# Fitting a nanobody to the helices of Apau_0771

The chosen site on Apau_0771, a UPF0122 protein from Synergistaceae, mixes leucines, alanines and a phenylalanine with charged arginines and glutamates. A binder must cover the nonpolar surface without stranding polar groups that would otherwise bond to water.

Target sequence: MEPEKRLEERLRMGRLYDRYGALLTPKQREACDLVLLQDWSLAEAASALGVTRQGIHDLIQRSREHLEEAEAALGFLKERQKLHRALADLVGRHREELPEPFVRELFVLIEPEEGDSADV

Starting nanobody: QVQLVESGGGSVQAGGSLRLSCAASGVISSIAVAGWFRQAPGKQREFVAAISISRGSAYYADSVKGRFTITRDNAKNTMYLQMDSLKPEDTAVYYCNAYSYSLSSSNAQYWGQGTQVTVSS

Predicted structure:
């Protein structure tokens, strides 16, 4: 897998976990916290949780499946991205009517969506 | 702000049914997803079910699939959790929860006060 695609998948997993981590089982969250948030190796996480390295790998893969299923059903990330794009378009159409400090502040708030690409 | 109020909790024998309600008030137009969590004594809060307000599609924890059904009534700003085939393991305080769309990356979450569900064997 290309390094850029591996990074993009990691960042997507992080965004999904930020939105849907509470929907996972406690054991799945423990594994994700160690591996995804704290950047532990699979071996380190396996030792900490008292399971095998394959067990951690399976927990992470199952968690990924759950997070993607939740997004497919609930669409929170997609709808937020759509809202951000609509707001950016609205501001662009009215740029000459808006004070420059207001526009700067607004784009800071909505740039994280375009920063999804820059998160890579 | 958004306020959430649960109702419908109570005691029931194993195999029975209960229906929980969650009424929303306040600035509710931004609510994107609503759902239920539960917490048994001495355990971590766990996810039960969620529903997209706009889509009506639902997502369930594996432990409740096929037994619980989440629905919404947008006209009443209320969502429901129908709980069938209840087991003693379902005993917990059930919390209504809502997520709103936010311009920032911080989550805007709202929680109810909780309603007790007790399932006796």
């Amino acid at each position: 897998m290309e390094p850029e695609k591996r990074l993009e998948e990691r960042l997507r997993m992080g965004r999904l976990y930020d939105r849907y981590g509470a929907l996972l089982t406690p054991k799945q969250r423990e594994a994700c916290d160690l591996v995804l948030l704290q950047d532990w190796s699979l071996a380190e996480a396996a030792s900490a949780l008292g399971v095998t390295r394959q067990g951690i790998h399976d927990l992470i893969q199952r968690s990924r499946e759950h997070l993607e299923e939740a997004e497919a059903a609930l669409g929170f990330l997609k709808e937020r991205q759509k809202l951000h794009r609509a707001l950016a378009d609205l501001v662009g159409r009215h740029r000459e009517e808006l004070p420059e400090p207001f526009v700067r502040e607004l784009f800071v708030l909505i740039e994280p969506e375009e920063g999804d690409s820059a998160d890579v | 702000q958004v306020q959430l109020v649960e109702s419908g909790g109570g005691s029931v024998q194993a195999g029975g049914s209960l229906r929980l309600s969650c009424a929303a008030s306040g600035v509710i137009s931004s609510i994107a997803v609503a759902g239920w969590f539960r917490q048994a004594p001495g355990k971590q809060r766990e996810f039960v079910a969620a529903i997209s307000i706009s889509r009506g599609s639902a997502y369930y924890a594996d432990s409740v699939k096929g037994r619980f059904t989440i629905t919404r009534d947008n006209a009443k700003n209320t969502m429901y959790l129908q709980m069938d085939s209840l087991k003693p393991e379902d005993t917990a305080v059930y919390y209504c929860n809502a997520y709103s769309y936010s311009l920032s990356s911080s989550n805007a979450q709202y929680w109810g006060q909780g309603t007790q569900v007790t399932v006796s064997s």

Numbering runs sequentially along each chain rather than following an antibody scheme. All structures and outcomes here are computed, not measured. Each mutant is built on and compared with the baseline, the best design so far.

## Mutant 1

The binder mutations are I51P in CDR2, and Y101S and L103V in CDR3. I51 grazes target L74, Y101 lies against target F76, E79 and R80, and L103 meets target L87.

The mutant scores far below the baseline, with no reliable binding pose. Smaller CDR3 side chains may cover too little surface, or proline may distort CDR2.

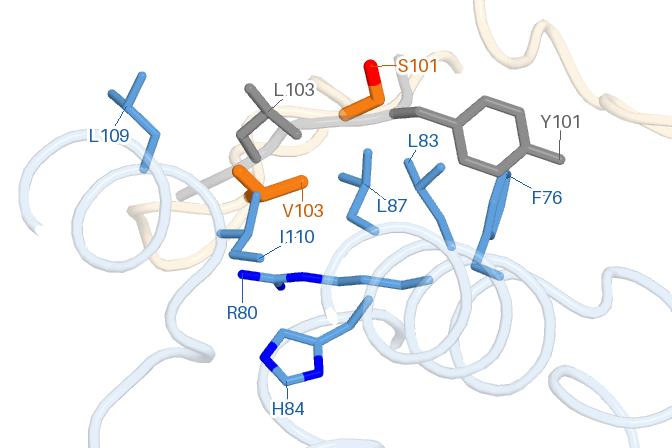
L103V and Y101S near target F76, R80 and L87, with old side chains gray, new ones orange and target residues blue. The close-ups each come from a single predicted structure, whose polar contacts are dashed; only those that persist from model to model count as bonds in the text.

## Mutant 2

S52L changes a CDR2 contact with target L74. In CDR3, S100V alters a residue brushing target F76, and L103F replaces the contact with target L87.

This combination scores below the baseline and docks differently. Binder L52 now meets target F102 and E105, V100 skims target L83, and F103 rests on target F76 and E79. The added nonpolar bulk may favor another arrangement.

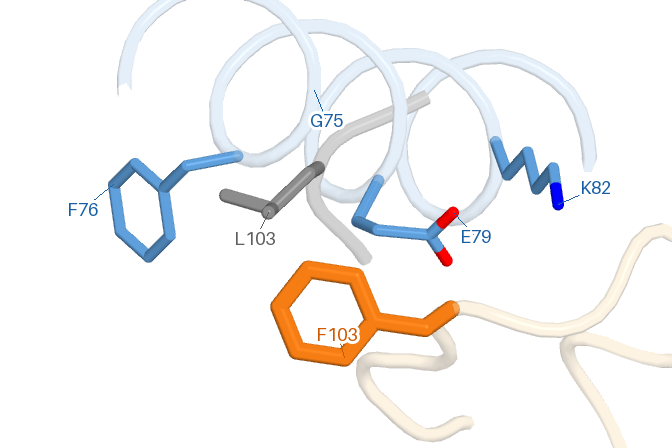
L103F near target F76 and E79, with the old binder overlaid on the new pose.

## Mutant 3

R55H and Y59N in CDR2 accompany L103W. Binder R55 hydrogen-bonds to the backbone of target A72 and forms a salt bridge with target E79. Y59 covers target L23, E69, A70 and L74 and hydrogen-bonds to H66, while L103 touches target L87.

The result falls far below the baseline, and its placement is uncertain. Asparagine probably cannot replace tyrosine's broad coverage, but all three mutations are suspects.

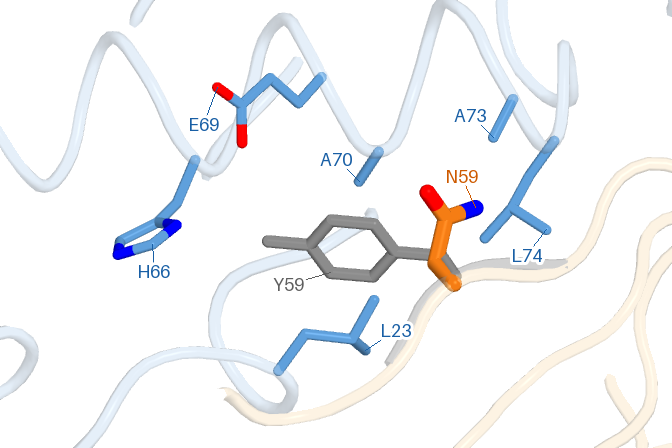
Y59N overlaid on the baseline pose near target L23, H66 and L74.

## Mutant 4

R55W, S57R and S104D replace binder residues that hydrogen-bond to target A72, A73 and R80, respectively. The S104 bond uses its backbone.

With no dependable pose, the mutant scores far below the baseline. Two bulky replacements in CDR2 may disrupt its bonds to the target backbone.

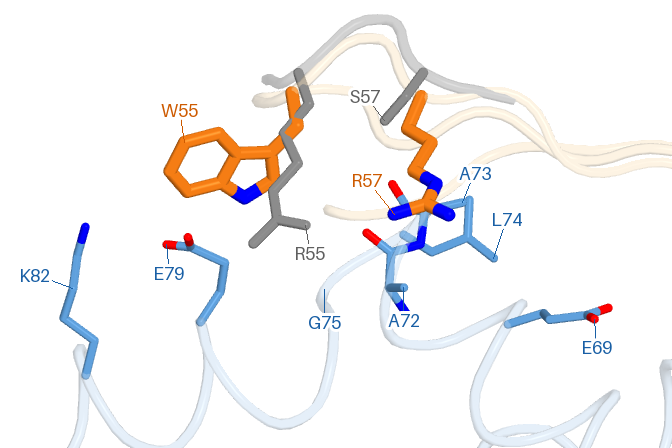
R55W and S57R overlaid on the baseline pose near target A72, A73 and E79.

## Mutant 5

S57I, Y99L and Y101F each remove a binder hydroxyl. S57 bonds to the backbone of target A73, Y99 in CDR3 grazes target R19 and A22, and Y101 contacts target F76, E79 and R80.

The trio scores far below the baseline and cannot be placed reliably. Losing the serine's hydrogen bond is one plausible cause.

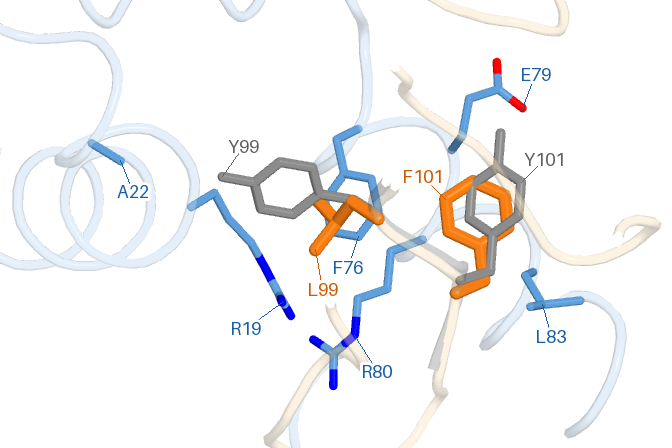
Y101F and Y99L overlaid on the baseline pose near target R19, F76 and R80.

## Mutant 6

A32Y, S102Y and N107Y introduce three tyrosines. In CDR1, A32 touches target F76. In CDR3, the S102 backbone bonds to target R80, and N107 bonds to target R19.

Its score is far below the baseline's, and no convincing complex emerges. Three large rings may crowd the interface.

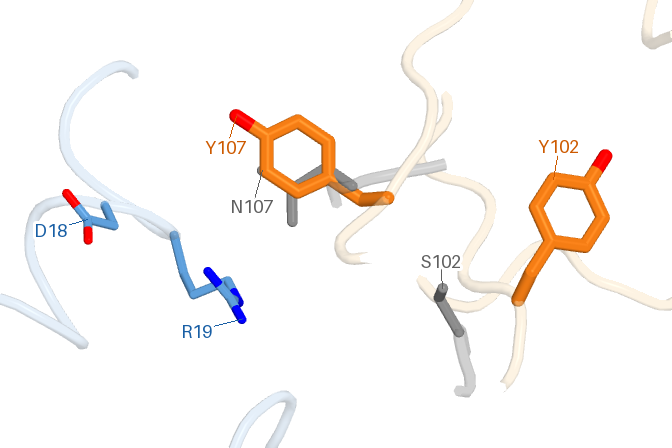
N107Y and S102Y, with target D18 and R19.

## Mutant 7

S52N alone lengthens the small polar binder residue lying against target L74.

The mutant scores about level with the baseline and is not kept. Its amide hydrogen-bonds to the backbone of target L74, while binder Y99 and L103 gain contacts with target F76 and L83. The new bond may merely repay the cost of shedding water.

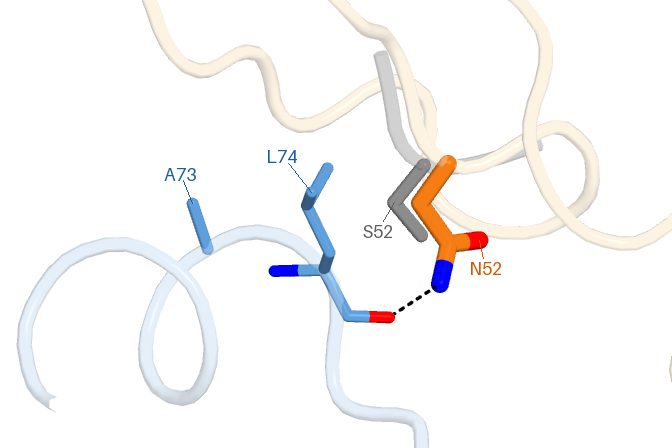
S52N beside target A73 and L74.

## Mutant 8

R55V replaces the binder arginine that bonds to target A72 and pairs with E79, close to the like charge of target K78.

This single mutation scores far below the baseline, leaving the pose unresolved. Valine can make neither polar interaction, which probably outweighs any relief from repulsion.

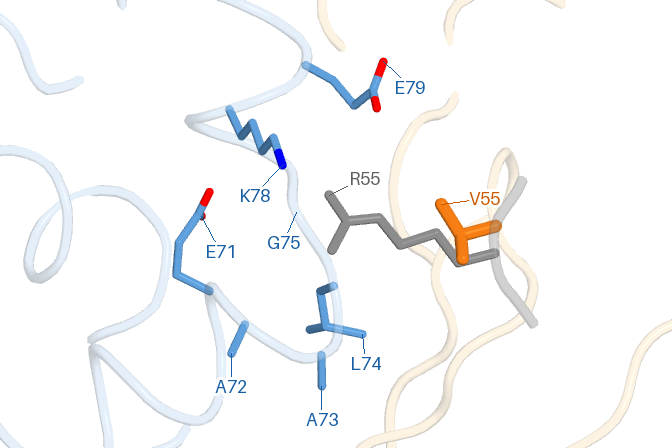
R55V near target A72, K78 and E79.

## Mutant 9

Y101L exchanges the binder ring on target F76, E79 and R80 for a smaller, branched side chain.

It scores below the baseline, without a trustworthy pose. In this setting, leucine may cover the patch less well.

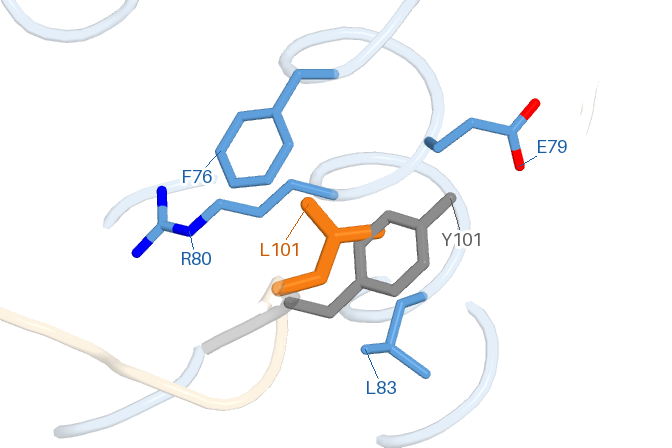
Y101L overlaid on the baseline pose near target F76, E79 and R80.

## Mutant 10

S57I now appears alone, replacing the binder serine bonded to the backbone of target A73.

The score drops far below the baseline, and docking is uncertain. Isoleucine adds bulk and lacks a hydroxyl, so it probably fits poorly against this carbonyl-bearing backbone. This mutation could suffice to explain mutant 5.

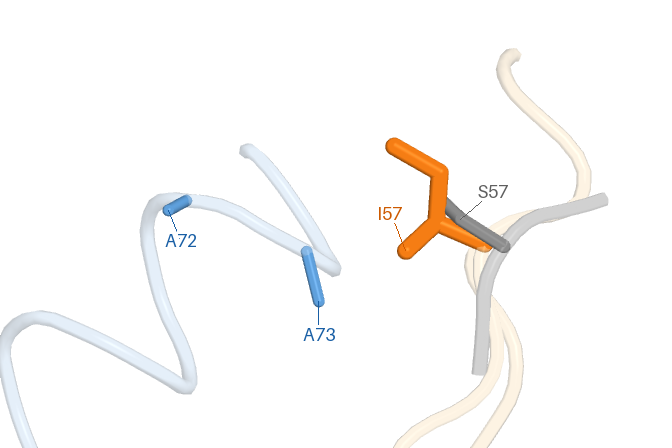
S57I overlaid on the baseline pose beside target A72 and A73.

## Mutant 11

A32F, S52N and N107D change the binder residues touching target F76, L74 and R19, respectively.

Together they score above the baseline, and all three are carried forward. F32 lies against target F76, N52 bonds to the backbone of target L74, and D107 touches target F76 while forming salt bridges with R19 and R80. Binder S57 and Y99 also gain packing against target A73 and F76.

Aromatic packing and charge pairing both offer plausible explanations. S52N alone was neutral, but the individual contributions here remain unknown.

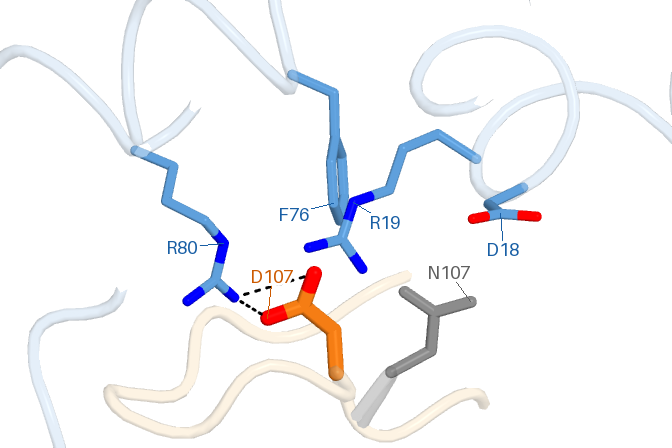
N107D near target R19, F76 and R80.

## Mutant 12

The binder receives I51F, Y101R and S106G. I51 skims target L74, Y101 now rests on target R80 and L83, and S106 in CDR3 has no lasting contact.

This mutant scores far below the new baseline and lacks a reliable pose. Arginine at 101 could repel target R80, although the other mutations may contribute.

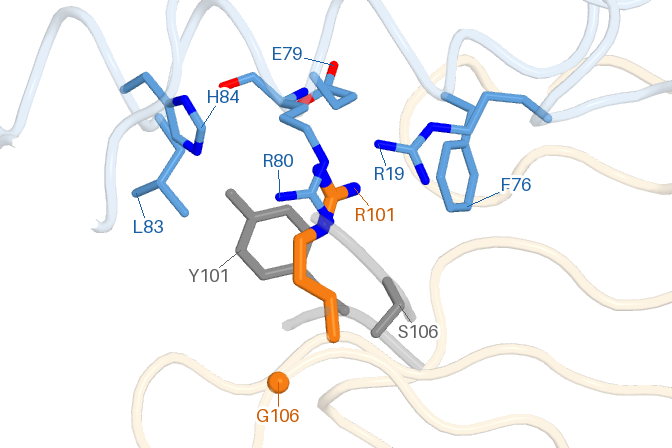
Y101R and S106G overlaid on the baseline pose near target R19, R80 and L83.

## Mutant 13

F32Y and Y99H alter two binder rings touching target F76. N52I replaces the amide bonded to the backbone of target L74.

Scoring far below the baseline, the mutant has no clear docking position. It plausibly suffers from losing a hydrogen bond while making the surroundings of target F76 more polar.

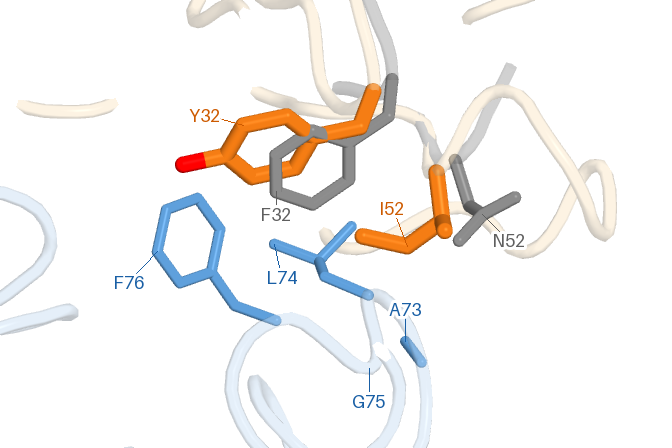
F32Y and N52I overlaid on the baseline pose near target L74 and F76.

## Mutant 14

F32Y returns with I51Y and S102T. Binder F32 contacts target F76, I51 grazes target L74, and the S102 backbone bonds to target R80.

The mutant lands far below the baseline, its pose uncertain. Every mutant with tyrosine at 32 has scored poorly, suggesting little room for a hydroxyl, but none isolates that mutation.

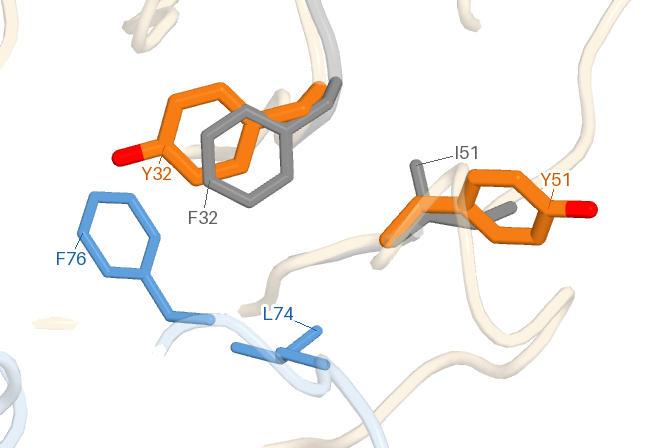
F32Y and I51Y overlaid on the baseline pose near target L74 and F76.

## Mutant 15

I31L in CDR1 joins S100T and S105G in CDR3. Binder I31 and S100 have no persistent target contacts, and S105 only brushes target R19 and R80.

The combination scores above the baseline and replaces it. L31 still makes no lasting contact, T100 grazes target F76, and G105 skims the same arginines. Elsewhere, binder F32 gains target G75, Y101 regains target E79, and framework D62 pairs with target R62, while D107 loses its packing on target F76. The mutated residues' contacts do not explain the gain, which may reflect adjusted loop shapes.

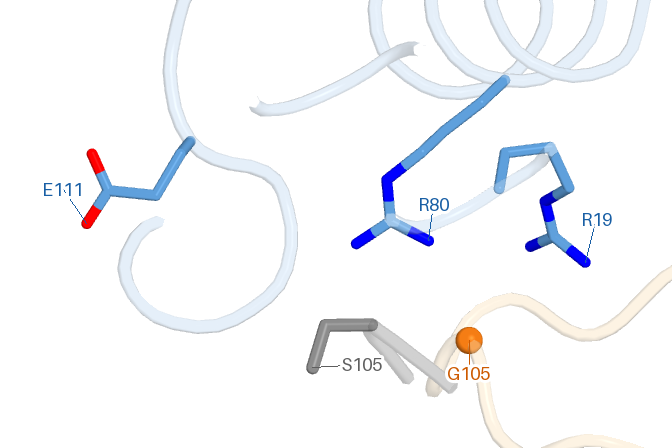
S105G near target R19 and R80.

## Mutant 16

The mutations are V33F in CDR1, Y99I and D107N. Binder V33 contacts target L74 and F76, Y99 also meets F76, and D107 now only lightly touches target R19.

The score comes in far below the baseline, with no credible pose. Phenylalanine may overfill the space at 33, though the lost ring and charge could also matter.

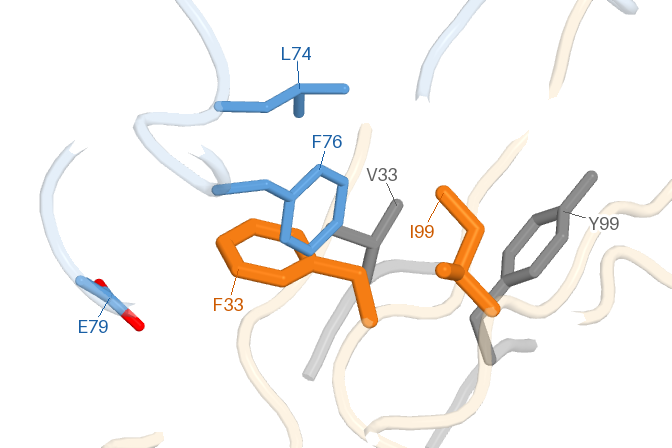
V33F and Y99I overlaid on the baseline pose near target L74 and F76.

## Mutant 17

Y101L is tried on the current baseline, where binder Y101 lies against target E79, R80 and L83 and bonds to the backbone of R80.

This time it scores above the baseline and is kept. L101 packs against target F76, E79 and R80. The same mutation lost ground in mutant 9, so its value depends on the intervening changes. Perhaps F32 now supplies enough aromatic coverage for a smaller neighbor to fit well.

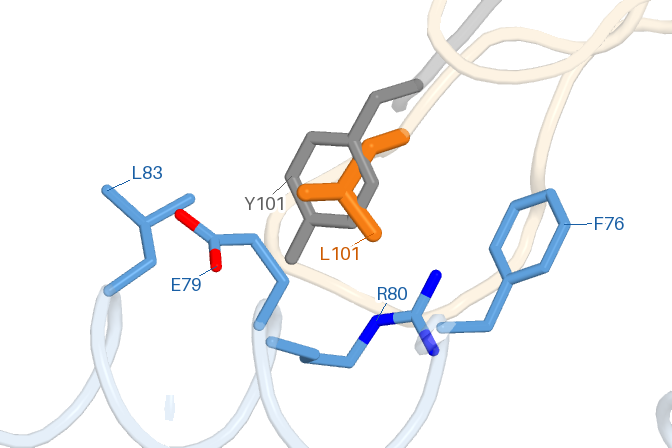
Y101L near target F76, E79, R80 and L83.

## What the predictions favor

Mutant 17 is the best design overall, scoring far above the start with a confidently predicted interface. It carries I31L, A32F, S52N, S100T, Y101L, S105G and N107D.

Final nanobody: QVQLVESGGGSVQAGGSLRLSCAASGVISSLFVAGWFRQAPGKQREFVAAINISRGSAYYADSVKGRFTITRDNAKNTMYLQMDSLKPEDTAVYYCNAYTLSLSGSDAQYWGQGTQVTVSS

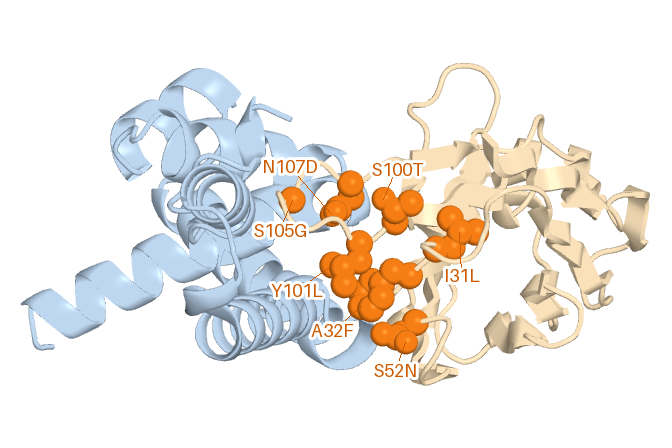
The final complex, with the target pale blue, the binder pale orange and side chains differing from the start as orange spheres.

The predictions favor nonpolar packing around target L74 and F76, supplied by binder F32, V33, A50, Y99 and L101. Leucine at 101 helps only in the later background. Binder L103 covers target L83 and L87, Y59 spans target L23, E69 and A70, and framework F37 and F47 meet target A22 and L23.

The target backbone from A72 to L74 calls for hydrogen-bond donors, here binder N52, R55 and S57. Target R19 and R80 pair with an acidic side chain at binder position 107.

The clearest changes to avoid are nonpolar substitutions at binder 55 and 57, as R55V and S57I each show alone. Tyrosine at 32, extra bulk at 33 or 51, and positive charge at 101 also look unfavorable, although those predictions rest only on combined mutations.